A nanobody against a Neisseriaceae type 4 pilus biogenesis protein

The surface that this nanobody covers on its target, a type 4 pilus biogenesis protein from Neisseriaceae, is a stretch of beta strands bordered by loops. It is largely nonpolar, with small alanines lying among leucines and aromatic rings, and a threonine and arginines supplying polar groups. All structures and binding outcomes described here are computed, not measured.

Target sequence: MMTTPDAPAKTLFLKIEDQAMLYHCYMPFLTHGGLFVPTEDLPDLGDEVFLSVEIGGENHVLPVRAAWINPARTSAQRPRGVGLAFGTQEACQKLKSLIEAELGNDIRSDRLTFTL

Starting nanobody: QVQLQESGGGLVQPGGSLRLSCAASGDISLFEIMGWYRQSPGKQRELVATIVRSGYLYHVYSVKGRFTISRENAKNAWYLQMNSLKPEDTGVYYCHALDEEFNVSWGQGTQVTVSS

Here is the predicted structure of the unmutated complex.
Amino acid sequence: MMTTPDAPAKTLFLKIEDQAMLYHCYMPFLTHGGLFVPTEDLPDLGDEVFLSVEIGGENHVLPVRAAWINPARTSAQRPRGVGLAFGTQEACQKLKSLIEAELGNDIRSDRLTFTL
Amino acid sequence: QVQLQESGGGLVQPGGSLRLSCAASGDISLFEIMGWYRQSPGKQRELVATIVRSGYLYHVYSVKGRFTISRENAKNAWYLQMNSLKPEDTGVYYCHALDEEFNVSWGQGTQVTVSS
Repeated sequence: MMTTPDAPAKTLFLKIEDQAMLYHCYMPFLTHGGLFVPTEDLPDLGDEVFLSVEIGGENHVLPVRAAWINPARTSAQRPRGVGLAFGTQEACQKLKSLIEAELGNDIRSDRLTFTL
Repeated sequence: QVQLQESGGGLVQPGGSLRLSCAASGDISLFEIMGWYRQSPGKQRELVATIVRSGYLYHVYSVKGRFTISRENAKNAWYLQMNSLKPEDTGVYYCHALDEEFNVSWGQGTQVTVSS
């Protein structure tokens, strides 16, 4: 009999090297925010996973949910990967605040991202 | 748990039109993401179109200009208008939603067959 995991088994890794990448990966259209991770190994929508993300030399590990799937690269601005929704946990909301402070007015930009 | 039910599938000739409907048992104005996926025989389920809570729309390139997603919050429903249908559009179409807490709901699917 196959055992069911008690907690998320998968961790996805993202290194945000500059503000342009932060802009492309950030998902402001989600109520609690989110980050897109380019990856070949896609979870299912709704899966709970951990995100380990490095921004500005600081690492953040937080529980997230798969909310968006780009199943194949459709353009340079639509890489294959998964959009990960932040929850209401303190670690997630602290990171959301940090990202939005860094992006400033860009969170309202109509320039393309990796999702919208 | 929100229940989703698709309708509007069927058999249609190339160049024809169909309108798919997704009825939800919950208040869709609270949903973060509402959308349509499809699965062709022997292929993975793929994103077709999405509408986010704010109303912003996304259509994959292969259907852009032919398919249009829309919603009616008052009826707790969203739709996929499919025009200029091609044999490669054949598949099972699933509506899906992520609610405010990012729980995933899927419909059972509706068959769309495009053949002469």

Numbering runs sequentially along each chain and follows no antibody convention. At the start, the nanobody's CDR1 meets target L30, T31 and A67, while CDR2 reaches F29, T31, W68, R78 and L116. CDR3 covers R65, A67 and A85 and, with help from the framework, L45. Each mutant is made from the best design so far, the incumbent, and is compared with it. Edited positions always belong to the nanobody.

The first mutant combines V to I at position 52 with R to A at position 53, both in CDR2. The valine rests against target F29 and L116, and the arginine hydrogen-bonds to T31. Relative to the incumbent, the pair makes the predicted interaction much weaker. No reliable bound arrangement emerges. Lengthening a branched side chain and removing a hydrogen-bond donor could each be costly, and their effects cannot be separated.

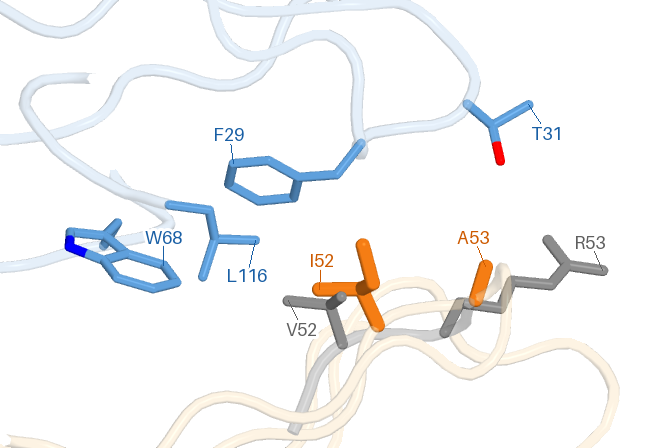
V to I at position 52 and R to A at position 53 near target F29, T31, W68 and L116, with old side chains gray, new ones orange and target residues blue. These views use one predicted model apiece and draw its polar contacts as dashes; the text counts only contacts that most of the models share.

The next edit is R to K at position 53 alone, replacing the arginine that bonds to target T31. Predicted binding is improved, and this mutant becomes the incumbent. The lysine keeps a long chain and a positive charge but only grazes T31 in this model, so the contacts do not explain the gain.

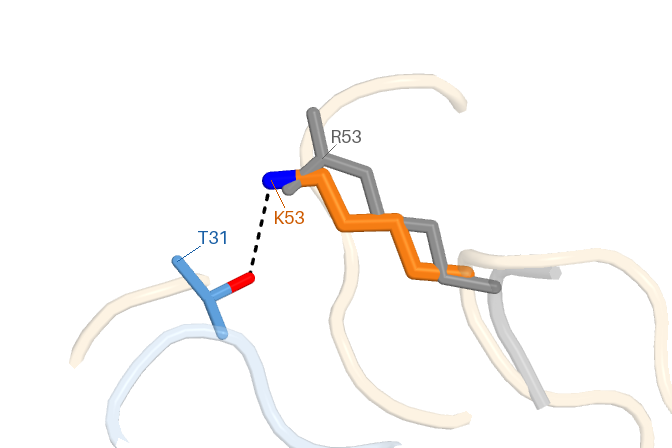
R to K at position 53, with target T31.

Also in CDR2, Y to W at position 56 replaces a tyrosine that leans on target L116. The computed verdict is a gain, and the tryptophan is carried forward. It keeps L116 and reaches F29 as well. The broader indole ring probably covers more of the nonpolar patch that these target residues form together.

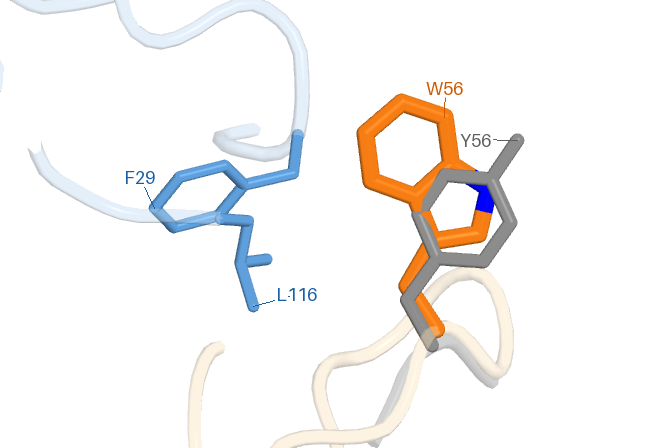
Y to W at position 56, with target F29 and L116.

In CDR1, E to D at position 32 shortens a glutamate that lies against target T31 and hydrogen-bonds to its side chain and backbone. The verdict on this edit is reduced binding in the model. Aspartate keeps those bonds and touches L30, but the nanobody shifts. Some packing is gained elsewhere, while the hydrogen bonds from CDR3 residues E101 and N103 to target R65 are lost. The shorter acid may hold T31 only by pulling the rest of the interface out of register.

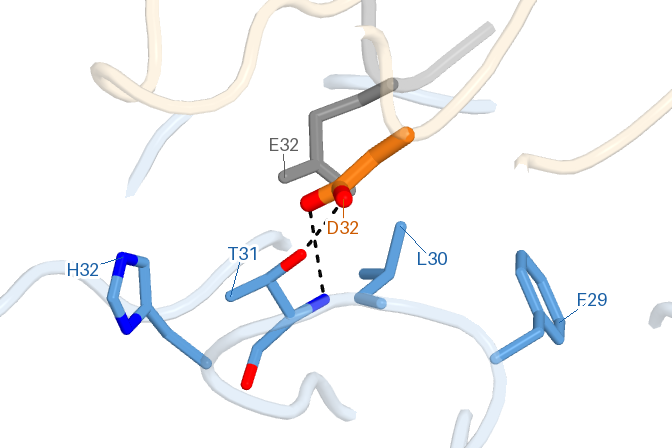
E to D at position 32, with target F29, L30, T31 and H32.

Another mutant pairs T to Y at position 50 with Y to V at position 58, both in CDR2. The threonine brushes target W68, and the tyrosine lies against W68, R78 and L116. Together the edits are predicted to make the interaction far weaker than the incumbent's. The model cannot place this mutant with confidence. Crowding at 50, loss of the ring at 58, or both could be responsible.

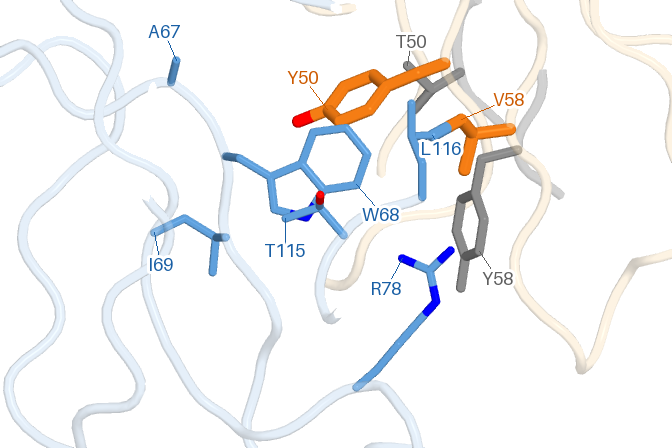
T to Y at position 50 and Y to V at position 58, with target residues including W68, R78 and L116.

In CDR3, L to V at position 98 trims a leucine that sits on target A67. Computed binding is severely impaired, and no dependable complex is found. An alanine projects very little from its strand, so its partner has to supply the reach, and valine is probably too short.

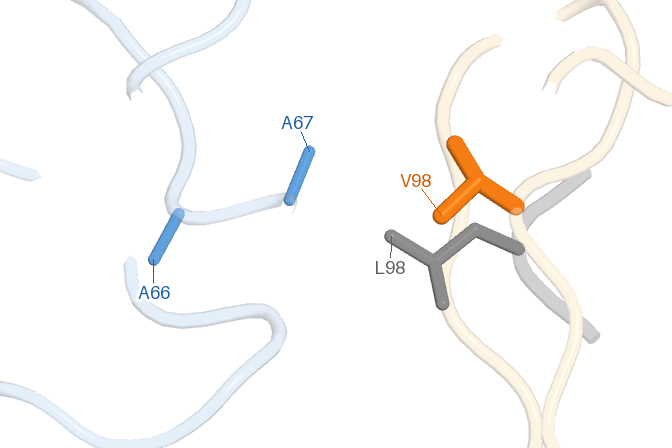
L to V at position 98, with target A66 and A67.

Further along CDR3, F to Y at position 102 adds a hydroxyl to a ring that touches target L30, R65, A67 and A85. The model's verdict is a large loss. The tyrosine keeps A85, lies against target H32 and hydrogen-bonds to its backbone, and makes a bond from its own backbone to R65. However, it leaves L30 and A67, nanobody L98 also leaves A67, and E101 and N103 release R65. Satisfying the hydroxyl seems to draw the loop away from a better seat.

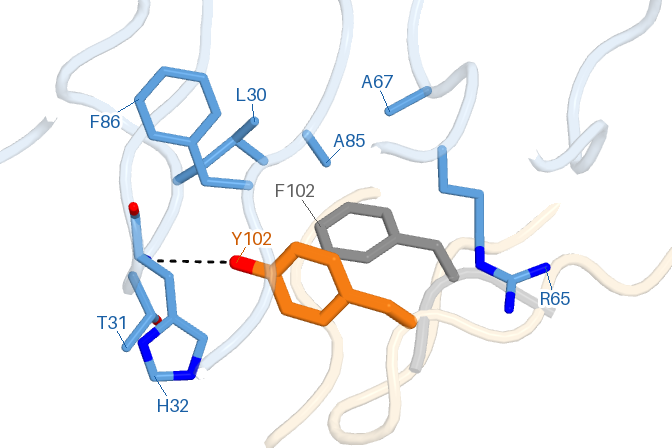
F to Y at position 102, with target residues including L30, H32, R65, A67 and A85.

Back in CDR1, I to L at position 33 rearranges a side chain that contacts target L30 and A67. The verdict is sharply reduced predicted binding. Leucine only skims F29 and L30, the nanobody shifts, and E101, F102 and N103 all lose their hold on target R65. The isomers are alike in size and hydrophobicity, which suggests that the position of the branch matters here.

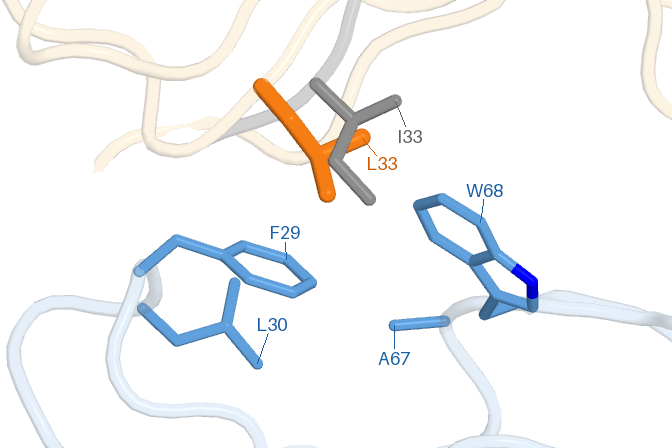
I to L at position 33, with target F29, L30, A67 and W68.

V to A at position 52 is then combined with K to R at position 53. In the incumbent, the valine touches target F29 and L116, and the lysine now hydrogen-bonds to T31. The pair makes the modelled interaction much weaker, leaving no trustworthy placement. Arginine was compatible with a bound structure at the start, so suspicion falls on the nonpolar bulk lost at 52, although that edit is not tested alone.

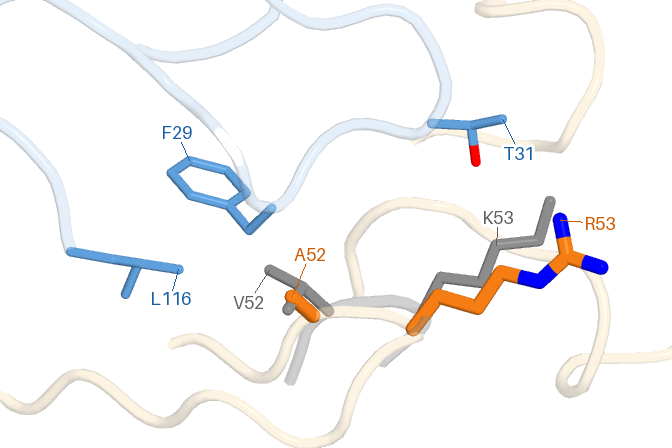
V to A at position 52 and K to R at position 53, with target F29, T31 and L116.

The edit I to V at position 33 removes one carbon from the isoleucine that meets target L30 and A67. Predicted binding is greatly impaired, and the model settles on no convincing complex. Valine preserves the branch next to the backbone, so the isoleucine's length appears to matter as well as its branching.

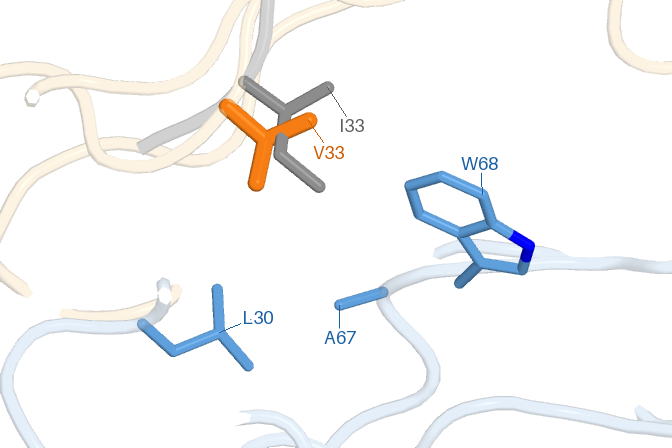
I to V at position 33, with target L30, A67 and W68.

With V to Y at position 52, an aromatic ring replaces the valine beside target F29 and L116. The computed verdict is a heavy loss. There is no reliable structure from which to read new contacts, but a wide, rigid ring with a polar tip may be hard to accommodate among these nonpolar neighbours.

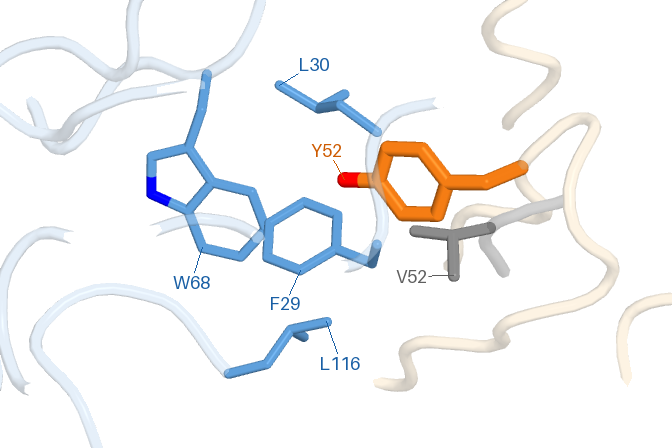
V to Y at position 52, with target F29, L30, W68 and L116.

Y to F at position 58 removes the hydroxyl from the ring that lies against target W68, R78 and L116. The verdict on the edit is reduced binding, as predicted by the model. Phenylalanine touches the same residues, so the contacts leave the loss unexplained. A hydroxyl may simply suit the polar surroundings of R78 better.

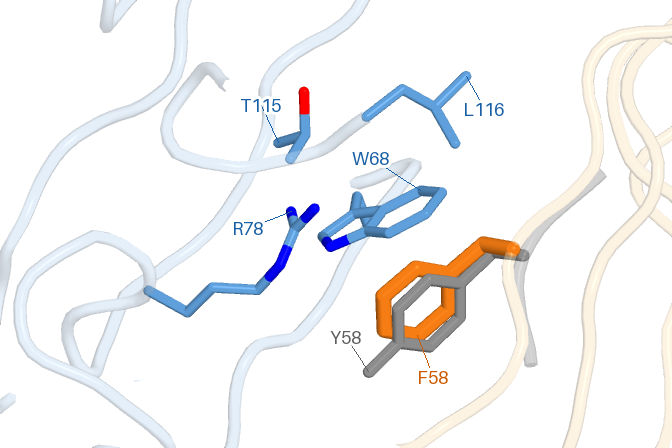
Y to F at position 58, with target W68, R78, T115 and L116.

V to D at position 52 exchanges the valine that contacts target F29 and L116 for an acid of similar size. Relative to the incumbent, it makes the expected interaction far weaker, and no credible bound position is found. A carboxylate pressed against phenylalanine and leucine would give up its water without gaining a polar partner, which is the likely penalty.

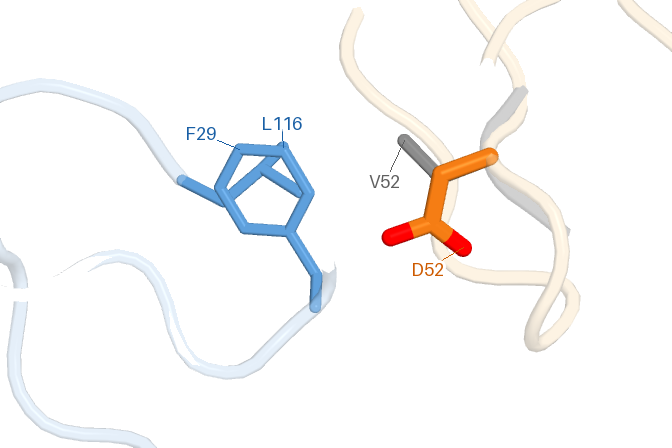
V to D at position 52, with the mutant laid onto the earlier design's pose beside target F29 and L116.

Nearby in CDR2, S to N at position 54 replaces a serine that has no steady contact with the target. Modelled binding is improved, and the asparagine joins the incumbent. It makes glancing contact with target F29. A longer polar side chain may help to cover the edge of that ring, though so light a touch is only a partial explanation.

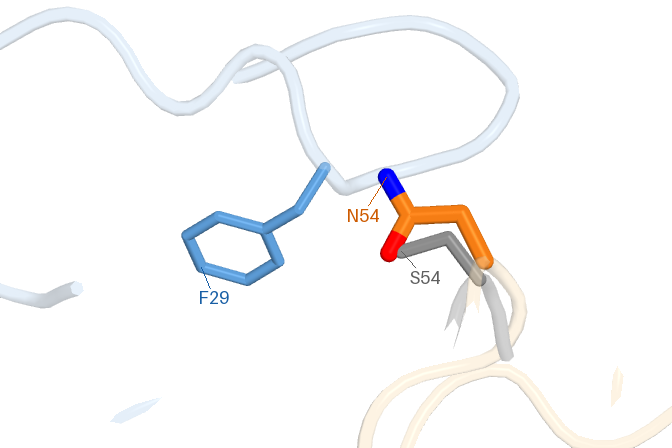
S to N at position 54, with target F29.

I to W at position 33 puts the largest side chain where isoleucine touches target L30 and A67. The predicted verdict is a large loss, with no well-defined complex. The indole is probably too bulky. Taken with leucine and valine, it points to a site that selects for shape and is not satisfied by hydrophobicity alone.

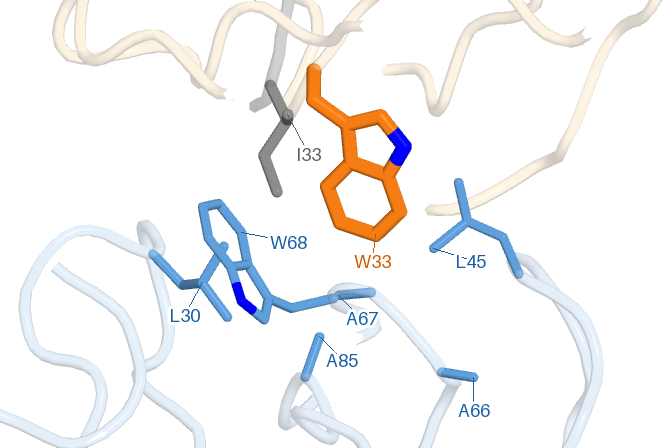
I to W at position 33, with target residues including L30, A67 and W68.

L to F at position 98 enlarges the CDR3 leucine that rests on target A67. The verdict is reduced computed binding, though the drop is milder than with valine. The new ring keeps A67 and extends to R65 and A85, but nanobody F102 loses L30 and A67, and the backbone of E101 loses its bond to R65. The rings at 98 and 102 appear to compete for the same small patch.

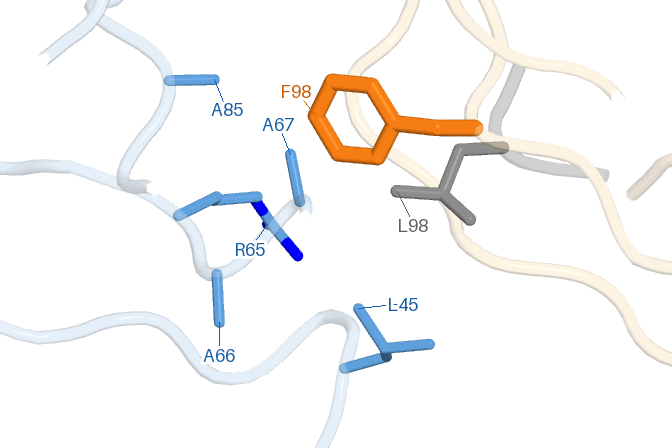
L to F at position 98, with target residues including R65, A67 and A85.

F to L at position 102 replaces the ring that spans target L30, R65, A67 and A85. The predicted interaction is neither appreciably stronger nor weaker, and the incumbent stays. Leucine keeps A85, and its backbone hydrogen-bonds to R65. Elsewhere, nanobody W56 and L98 lose contacts while E32, V104 and W106 gain them. These changes may roughly cancel, and an aromatic ring seems unnecessary at 102.

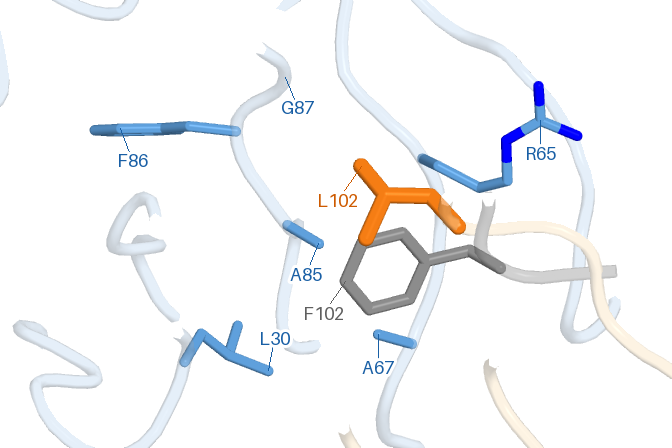
F to L at position 102, with target residues including L30, R65, A67 and A85.

N to K at position 54 lengthens and charges the side chain that grazes target F29. Predicted binding is essentially preserved, so the asparagine is retained. Lysine lies against F29 and hydrogen-bonds to the backbone of P28. The cost of ordering a flexible chain and partly removing its water may offset these contacts.

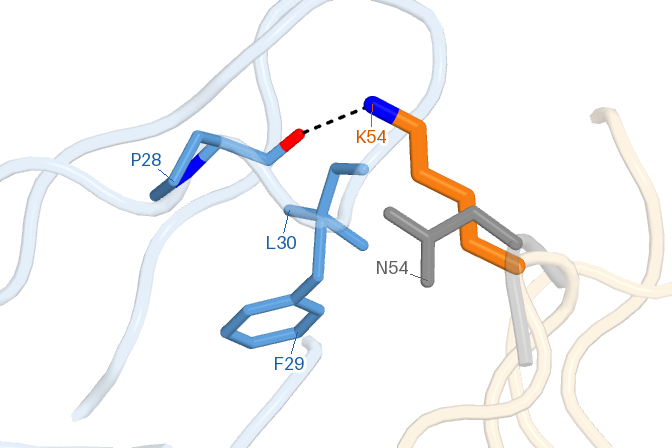
N to K at position 54, with target P28, F29 and L30.

A further mutant joins V to M at position 52 with F to I at position 102. The valine contacts target F29 and L116, and the phenylalanine contacts L30, R65, A67 and A85. The computed verdict is a gain, and both edits are kept. Methionine retains F29 and L116 and adds W68, while isoleucine holds R65, A67 and A85. Nanobody E32 now meets L30, framework L47 meets W68, and N54 settles against F29. A flexible, unbranched chain may fit at 52 where a rigid ring does not, but neither edit is tested alone, so the credit belongs to the pair.

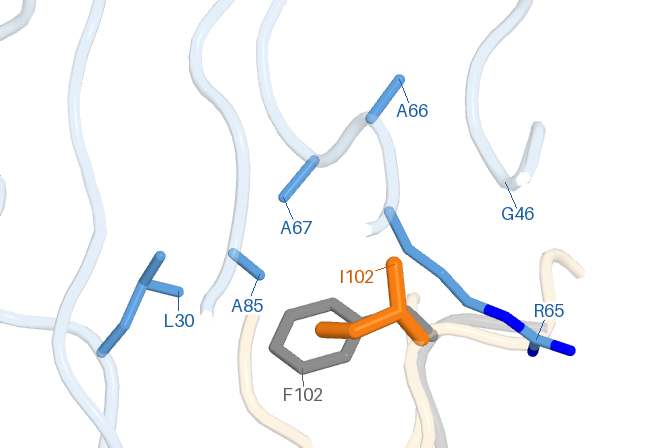
F to I at position 102, with target residues including L30, R65, A67 and A85.

This mutant is the best design overall. It differs from the start by M52, K53, N54, W56 and I102, is predicted to bind far better, and has a confidently modelled interface.

Final nanobody: QVQLQESGGGLVQPGGSLRLSCAASGDISLFEIMGWYRQSPGKQRELVATIMKNGWLYHVYSVKGRFTISRENAKNAWYLQMNSLKPEDTGVYYCHALDEEINVSWGQGTQVTVSS

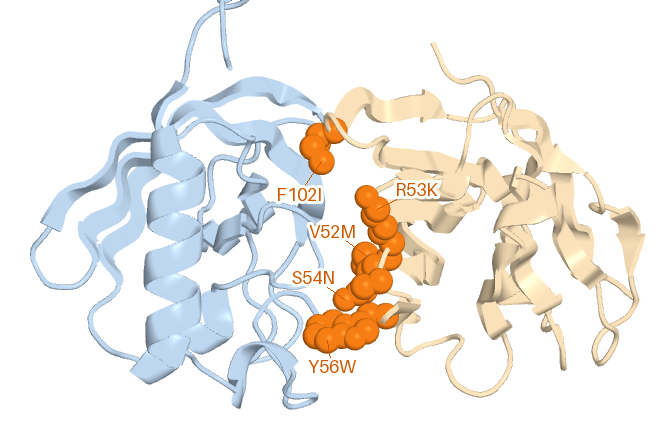
The final complex, with the target pale blue, the nanobody pale orange and the side chains that differ from the start as orange spheres.

On this target, the predictions favor broad nonpolar cover of P28, F29, W68 and L116 by CDR2. That means tryptophan at nanobody position 56, tyrosine with its hydroxyl at 58, and a medium-sized aliphatic side chain at 52, with methionine doing best when paired with isoleucine at 102. At the rim they favor lysine over arginine at 53, and asparagine or lysine over serine at 54.

Over target A67 and A85, they favor closely fitted hydrophobic side chains: leucine at 98 and isoleucine, leucine or phenylalanine at 102. Isoleucine is preferred to every replacement tried at 33, even though it is not among the final model's main contacts. The polar anchors are a full-length glutamate at 32 for target T31, and the hydrogen bonds from E101 and N103 to target R65.

The predictions weigh against an acid or a tyrosine at 52, a hydroxyl on the ring at 102, and either shrinking or enlarging 33 and 98. They also give little reward for a new local contact that comes at the expense of CDR3's hold on R65.